# Editing a nanobody against a Micrococcales tautomerase family protein

The starting design is a 122-residue nanobody that reaches its target, a tautomerase family protein from Micrococcales, with all three CDR loops and part of its framework.

Target: MPHIRVDLHESHRPRMAEISSALHASLVEGLVMPDDDLFQIFTLHAEGELVFSPTFPEAERDDIIYIQVLASHGYTPELKQQMYAAMVKNMAAIGIRQDTLLVSIVEIDGANNWHSPAKPVAA

Starting nanobody: QVQLVETGGGLVQAGGSLRLSCAASGNTDNLFMMGWYRQAPGKQRELVAAINYQGNTNYADSVQGRFTISRDNAKNAVYLQMNSLTPEDTAVYFCNAALYDPESGFRLIHYWGQGTQVTVSS

Folding the sequences together gives this model.
Amino acid sequence: MPHIRVDLHESHRPRMAEISSALHASLVEGLVMPDDDLFQIFTLHAEGELVFSPTFPEAERDDIIYIQVLASHGYTPELKQQMYAAMVKNMAAIGIRQDTLLVSIVEIDGANNWHSPAKPVAA
Amino acid sequence: QVQLVETGGGLVQAGGSLRLSCAASGNTDNLFMMGWYRQAPGKQRELVAAINYQGNTNYADSVQGRFTISRDNAKNAVYLQMNSLTPEDTAVYFCNAALYDPESGFRLIHYWGQGTQVTVSS
Repeated sequence: MPHIRVDLHESHRPRMAEISSALHASLVEGLVMPDDDLFQIFTLHAEGELVFSPTFPEAERDDIIYIQVLASHGYTPELKQQMYAAMVKNMAAIGIRQDTLLVSIVEIDGANNWHSPAKPVAA
Repeated sequence: QVQLVETGGGLVQAGGSLRLSCAASGNTDNLFMMGWYRQAPGKQRELVAAINYQGNTNYADSVQGRFTISRDNAKNAVYLQMNSLTPEDTAVYFCNAALYDPESGFRLIHYWGQGTQVTVSS
């Protein structure tokens, strides 16, 4: 059950549904996630709260979107690469340039990752 | 423990077709996805195609439109239909199964087949 944390400028507020859908599609396509495994946190920022280099390493960005994917350990490097490629493709399809994206996968060991069971086991 | 048995590799002329099969046996509870990876001599391993229990698929760009992955859930089997083959498709193809292990907090555990050679002659 991976989840995504996204930090982006408040100007994206009118298009949040598109961004949510693009990022979810990227996990489904790249990490082969189930369709209903959807967990996302968006934090919208005022001007000046997102600090970034306009040019490093080779960019011409005037905006940034920071994307952290918290996922269980075990995805192969190949699956991770497909997720990054899917994010670039799906975000470009809604007009978001690849040089505005900064993506990290934060792997969580199974002992450090809990969710509620579907129902309690009766005593 | 899961064992994977691959069949269908071999020699084929360019433009031809092959169908790979892989069946999973053993404890297949929590089988999440199956797929195919390939490795040619002197190259890094690459993902070819994957399919999850819901039928969602992923394909490498190099095979999109030519290869089709499918799954038979009743048999815990995965198939790779390879059409319009070119010499660049020559590689050892490995079946992969990934299971969620609920005792490790849903870490993905991978099992691999022995590999089957696909050779495409010009």

Residues are numbered sequentially along each chain, without an antibody numbering scheme. CDR1 and CDR2 gather around the target's Val32–Asp35 loop, framework residues meet its Thr76 and Glu78, and CDR3 lies along its His73–Tyr75 loop, extending toward Asp109 and His115.

Every structure here is modeled, and every binding effect is a prediction, not a measurement. Each trial edits the baseline, the leading nanobody at that point.

## Trial 1

Q: Ala50 in CDR2 only grazes the target's Val32. What does changing Ala50 to Leu do?

A: It brings a predicted loss. The variant cannot be placed reliably on the target, so its contacts are unknown. Leucine may need more room than this spot offers.

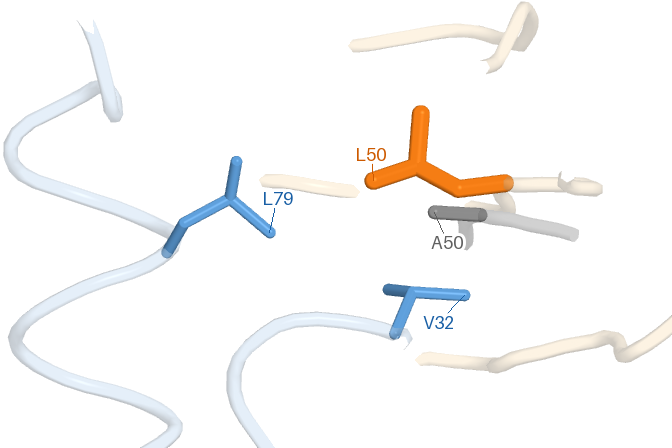
Ala50 to Leu near target Val32 and Leu79, with the old side chain gray, the new one orange and target residues blue. Throughout, dashed lines are the polar contacts of just the one model drawn; only those that persist from model to model count as bonds in the text.

## Trial 2

Q: Arg107 in CDR3 rests against the target's His73 and forms a salt bridge with its Asp109. What follows from Arg107 to Glu?

A: The variant is predicted to bind more tightly and becomes the baseline. Glutamate keeps the His73 contact and hydrogen-bonds to the backbone of target Gly110. That bond may outweigh the lost salt bridge, since exposed ion pairs often contribute little.

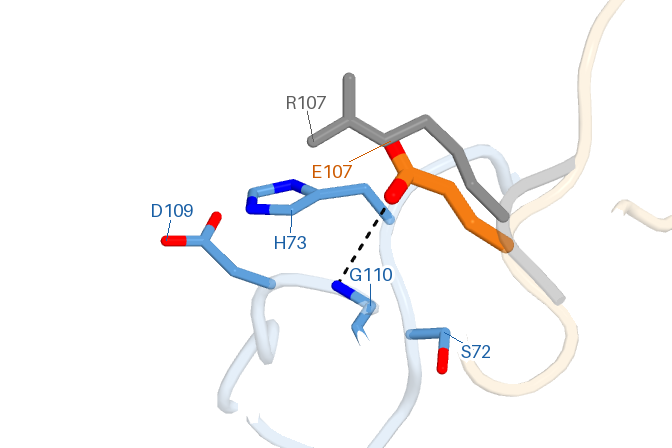
Arg107 to Glu with target Ser72, His73, Asp109 and Gly110.

## Trial 3

Q: Asn52 in CDR2 lies against the target's Val32 and hydrogen-bonds to its backbone. How does Asn52 to Thr fare?

A: The predicted loss is large, and no dependable binding arrangement emerges. Shorter, branched threonine probably cannot reproduce the amide's bond to the loop.

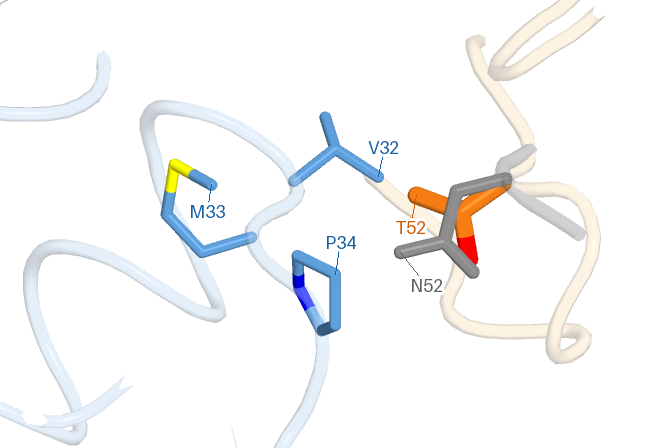
Asn52 to Thr, overlaid on the earlier design's pose, with target Val32, Met33 and Pro34.

## Trial 4

Q: The backbone of Gly105 in CDR3 hydrogen-bonds to the target's Ser72. What about Gly105 to Asn?

A: Predicted binding holds about level, so glycine stays. Asparagine touches target Gly110 and Asn113 and bonds to their backbones, perhaps only offsetting the Ser72 bond it gives up.

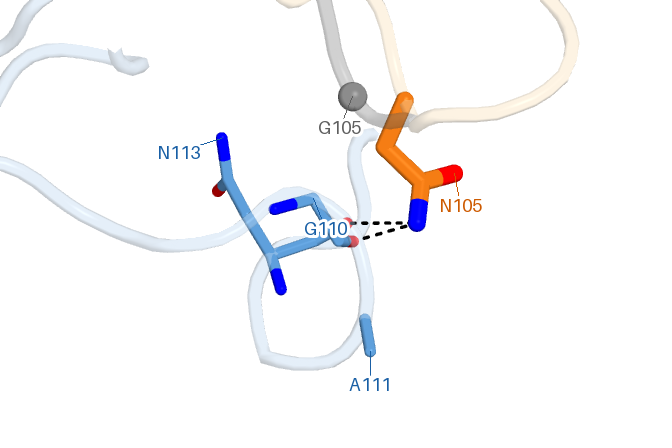
Gly105 to Asn with target Gly110, Ala111 and Asn113.

## Trial 5

Q: Asn56 in CDR2 hydrogen-bonds to the target's Asp35 and Met33 backbone. What comes of Asn56 to Tyr?

A: This variant is predicted to bind much more weakly. The ring leans on target Val28 and Asp35 but makes neither bond. Elsewhere, nanobody His110 settles against target Gly74, while nanobody Gln54 and Gly105 lose bonds to target Asp36 and Ser72. Bulk seems a poor substitute for well-placed polar atoms here.

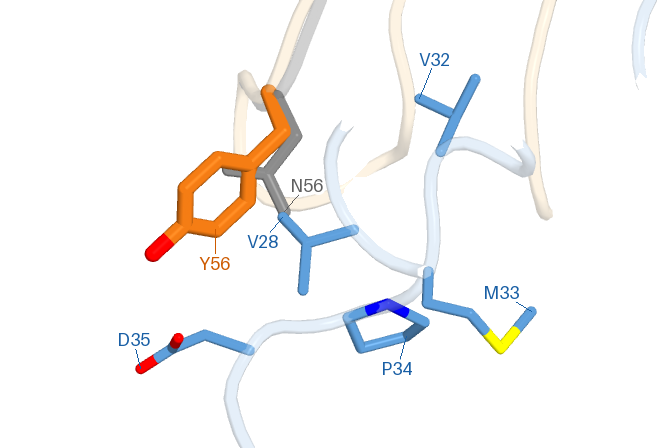
Asn56 to Tyr with target Val28 and the Val32–Asp35 loop.

## Trial 6

Q: With Glu107 in the baseline, Ala50 still just brushes the target's Val32. How does Ala50 to Leu do in this setting?

A: A predicted loss again. This time leucine is seen contacting target Val32 and Leu79, while the nanobody's Met33 loses touch with Leu79. It may simply displace a useful neighbor.

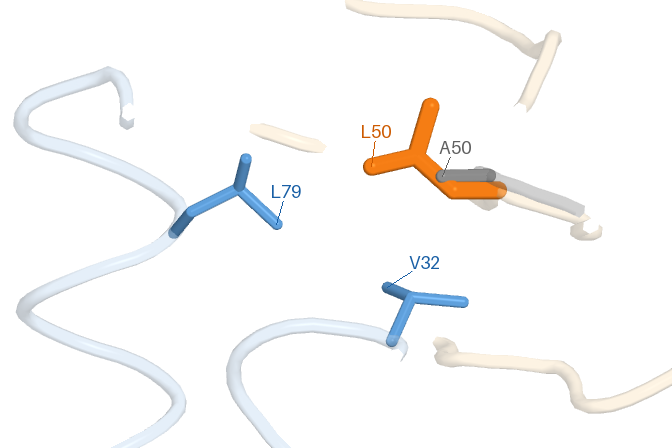
Ala50 to Leu with target Val32 and Leu79.

## Trial 7

Q: Leu108 in CDR3 shares a backbone-to-backbone hydrogen bond with the target's His73 and covers its Gly74 and Tyr75. What happens with Leu108 to Ser?

A: A large predicted loss results, with the nanobody's placement left uncertain. Serine has the same backbone atoms, so the missing hydrophobic side chain is the likely cause.

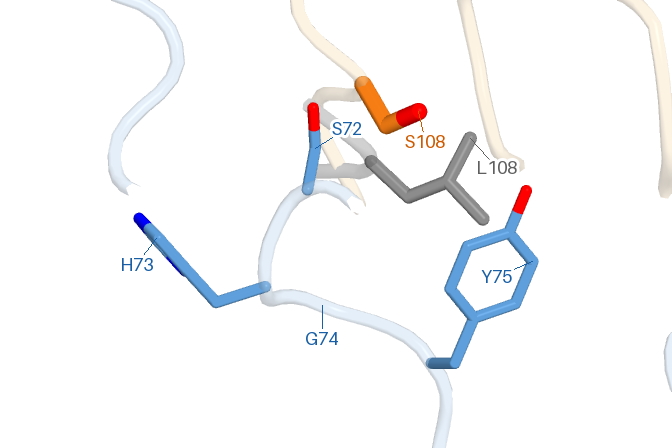
Leu108 to Ser with target Ser72 through Tyr75.

## Trial 8

Q: Asn58 in CDR2 hydrogen-bonds to the backbones of the target's Glu29 and Gly30 and touches its Gln82. What is the effect of Asn58 to Arg?

A: The nanobody is predicted to bind far more weakly. Arginine keeps the Glu29 bond and lies against Glu29 and Val32, but gives up Gly30 and Gln82. Nanobody Asn56 also loses its bond to target Met33, suggesting that the long side chain unsettles CDR2.

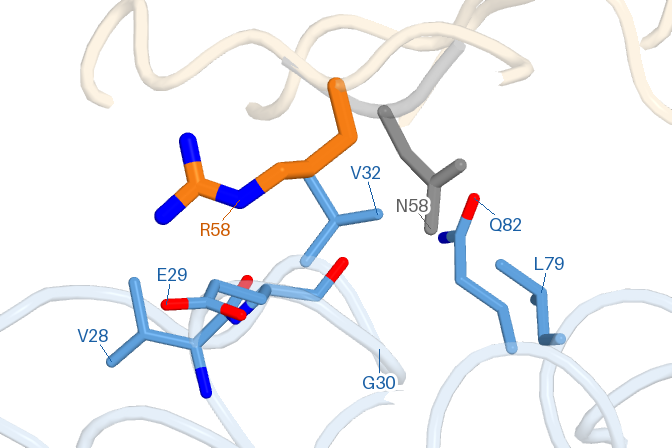
Asn58 to Arg with target Glu29, Gly30, Val32 and Gln82.

## Trial 9

Q: Ile51 in CDR2 makes only glancing contact with the target's Val32. How does Ile51 to Asn compare?

A: There is little predicted change, and isoleucine stays. Asparagine is equally marginal, though nanobody Glu107 picks up a contact with target Ser72. This side chain probably contributes little to the interface.

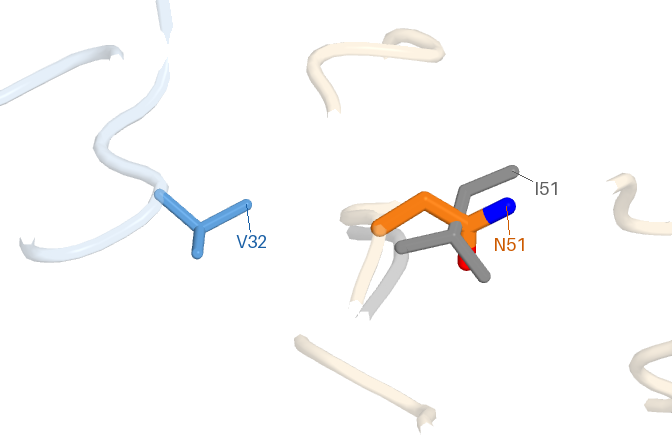
Ile51 to Asn with target Val32.

## Trial 10

Q: Asn56 in the baseline bonds to the target's Asp35 and Met33 backbone. What does Asn56 to Arg bring?

A: It is predicted to bind more weakly. Arginine touches target Val28 and forms a salt bridge with Asp35, but the Met33 bond disappears, as does the bond from nanobody Gln54 to target Asp36. As with tyrosine, a larger residue apparently cannot match asparagine's fit.

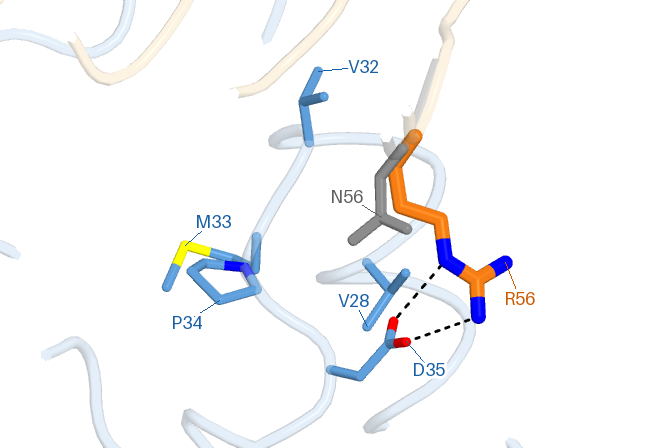
Asn56 to Arg with target Val28 and the Val32–Asp35 loop.

## Trial 11

Q: Gly105 meets the target's Ser72 through a backbone hydrogen bond. What results from Gly105 to Ala?

A: The prediction hardly moves, so glycine remains. Alanine keeps that bond and touches target Asn113, while nanobody Gln54 loses its bond to target Asp36. Position 105 appears tolerant of small side chains, and the Asp36 bond looks dispensable.

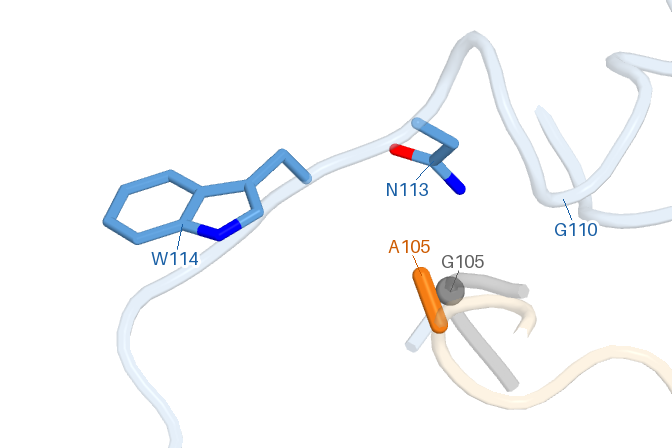
Gly105 to Ala with target Gly110, Asn113 and Trp114.

## Trial 12

Q: Tyr100 in CDR3 has no consistent contact with the target. What does Tyr100 to Trp do?

A: It yields a predicted gain and joins the baseline. Tryptophan reaches target Pro34, and aromatic rings often stack well against proline. That contact may explain the gain, although it does not stand out in later models.

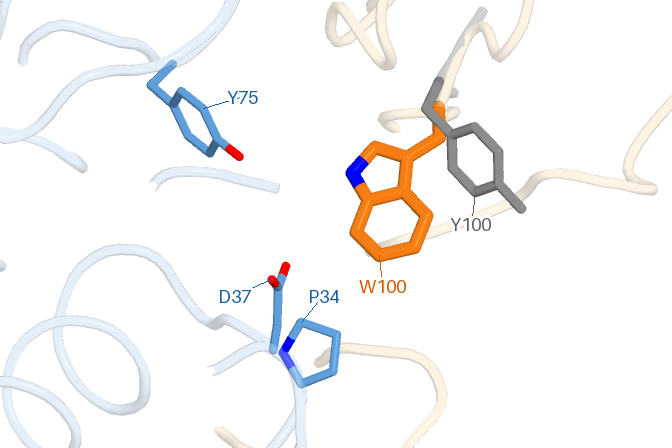
Tyr100 to Trp with target Pro34, Asp37 and Tyr75.

## Trial 13

Q: Glu107 touches the target's His73, bonds to its Gly110 backbone and sits near its similarly charged Asp109. How does Glu107 to Tyr turn out?

A: The predicted loss is large, and the model finds no trustworthy fit. Removing the charge repulsion is evidently not enough. The site accommodates flexible arginine and glutamate, so a rigid ring may be the problem.

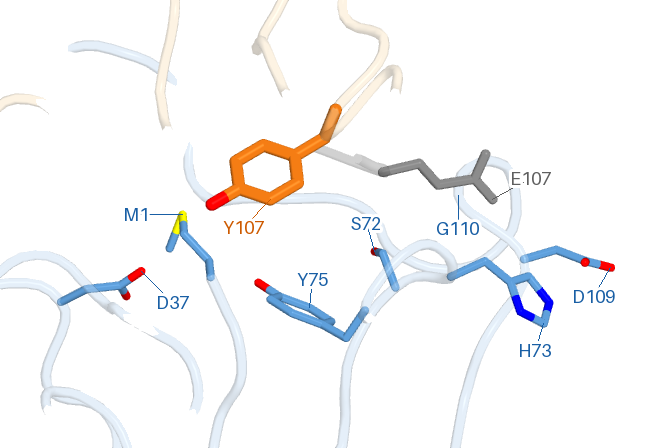
Glu107 to Tyr, overlaid on the earlier design's pose, with target His73, Asp109 and Gly110.

## Trial 14

Q: Asn58 still bonds to the target's Glu29 and Gly30 backbones and touches its Gln82. What follows from Asn58 to Thr?

A: The variant is predicted to bind more tightly and is carried forward. Threonine drops the Gly30 bond but keeps Glu29, contacts Val32 and hydrogen-bonds to Gln82. That glutamine also gains a contact with nanobody Leu47 and a bond to the backbone of nanobody Tyr59. Unlike arginine, compact threonine may let the surfaces draw closer.

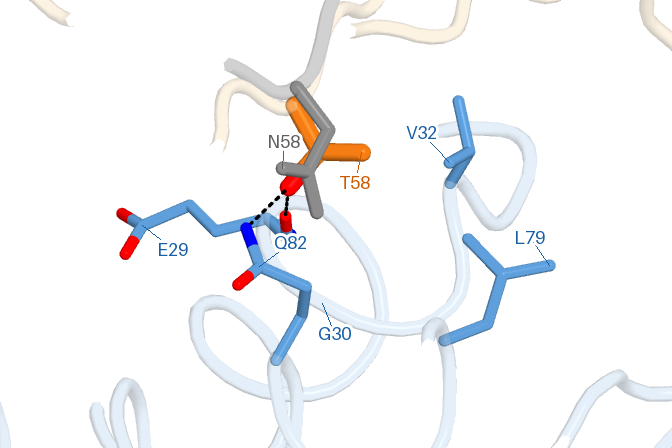
Asn58 to Thr with target Glu29, Gly30, Val32 and Gln82.

## Trial 15

Q: Phe106 in CDR3 nestles against the target's Met1 and His115. What happens with Phe106 to Ile?

A: A predicted loss follows. Isoleucine keeps His115 and meets target Ser72 and Asn113, but leaves Met1, and nanobody Glu107 loses contact with target His73. The flat ring probably fills this space better.

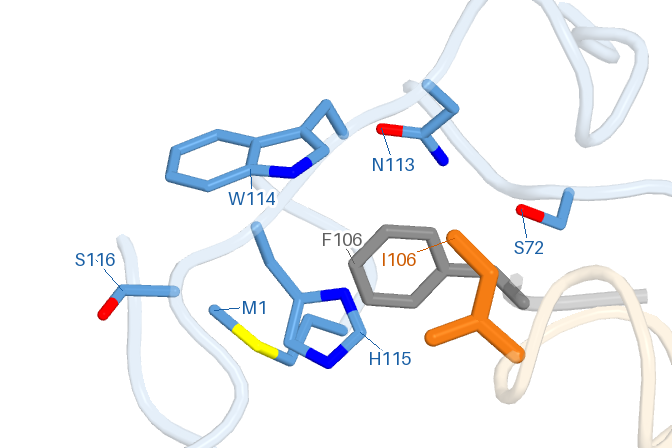
Phe106 to Ile with target Met1, Ser72, Asn113 and His115.

## Trial 16

Q: Tyr59 in CDR2 hydrogen-bonds through its backbone to the target's Gln82. How does Tyr59 to Arg fare?

A: Predicted binding is essentially unchanged, and tyrosine stays. Arginine makes the same backbone bond, which likely explains why the side chain matters so little.

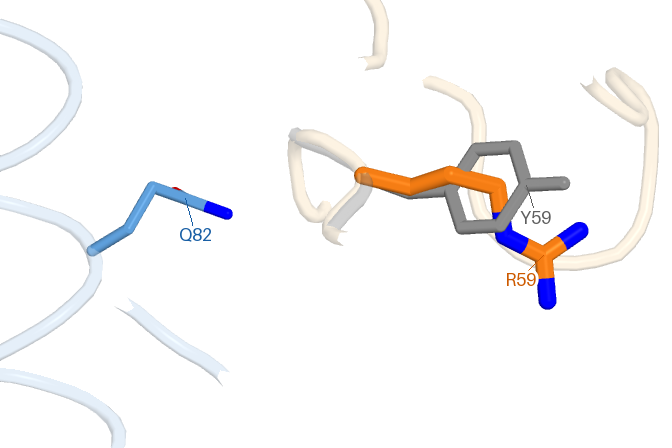
Tyr59 to Arg with target Gln82.

## Trial 17

Q: Ile51 continues to skim the target's Val32. What comes of Ile51 to Thr?

A: No clear predicted gain or loss appears, so the baseline stands. Threonine also only skims Val32, consistent with a peripheral position.

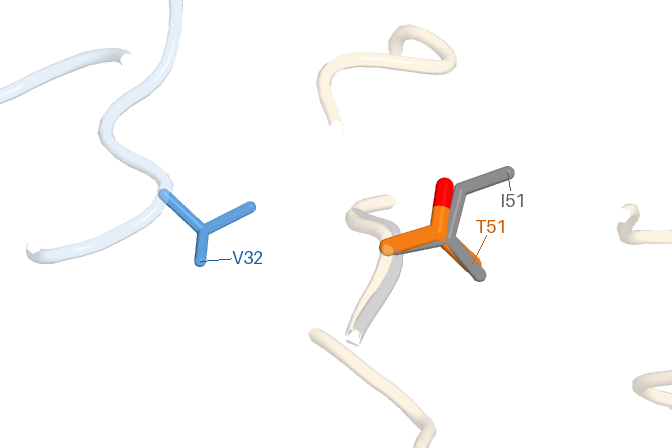
Ile51 to Thr with target Val32.

## The final design

The best design carries three edits: Arg107 to Glu, Tyr100 to Trp and Asn58 to Thr. It is predicted to bind far more tightly than the start, with a confidently modeled interface.

Final nanobody: QVQLVETGGGLVQAGGSLRLSCAASGNTDNLFMMGWYRQAPGKQRELVAAINYQGNTTYADSVQGRFTISRDNAKNAVYLQMNSLTPEDTAVYFCNAALWDPESGFELIHYWGQGTQVTVSS

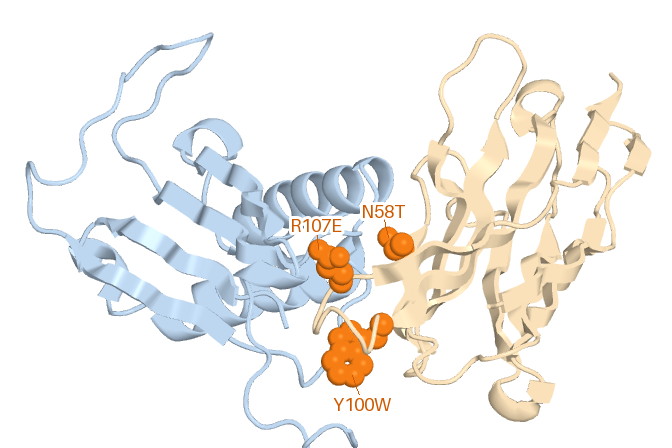
The final complex, with the target pale blue, the nanobody pale orange and the changed side chains as orange spheres.

## What this target wants

Around the target's Glu29–Asp35 stretch, the predictions favor compact polar side chains that bond to its backbone: nanobody Asn52, Asn56 and Thr58, the last also engaging target Gln82. They also favor a small alanine at nanobody position 50 and tryptophan at 100.

In CDR3, they favor aromatic Phe106 against target Met1 and His115, Glu107 bonding to target Gly110, and hydrophobic Leu108 over target Gly74 and Tyr75. Nanobody Phe32, Met33, Tyr37 and Arg45 also keep their contacts, though none was edited.

Nanobody positions 51, 59 and 105 tolerate the substitutions tried. The predictions argue against added bulk at 50, 56 or 58, threonine at 52, isoleucine at 106, tyrosine at 107 and serine at 108. A salt bridge alone is no guarantee of a predicted gain on this target.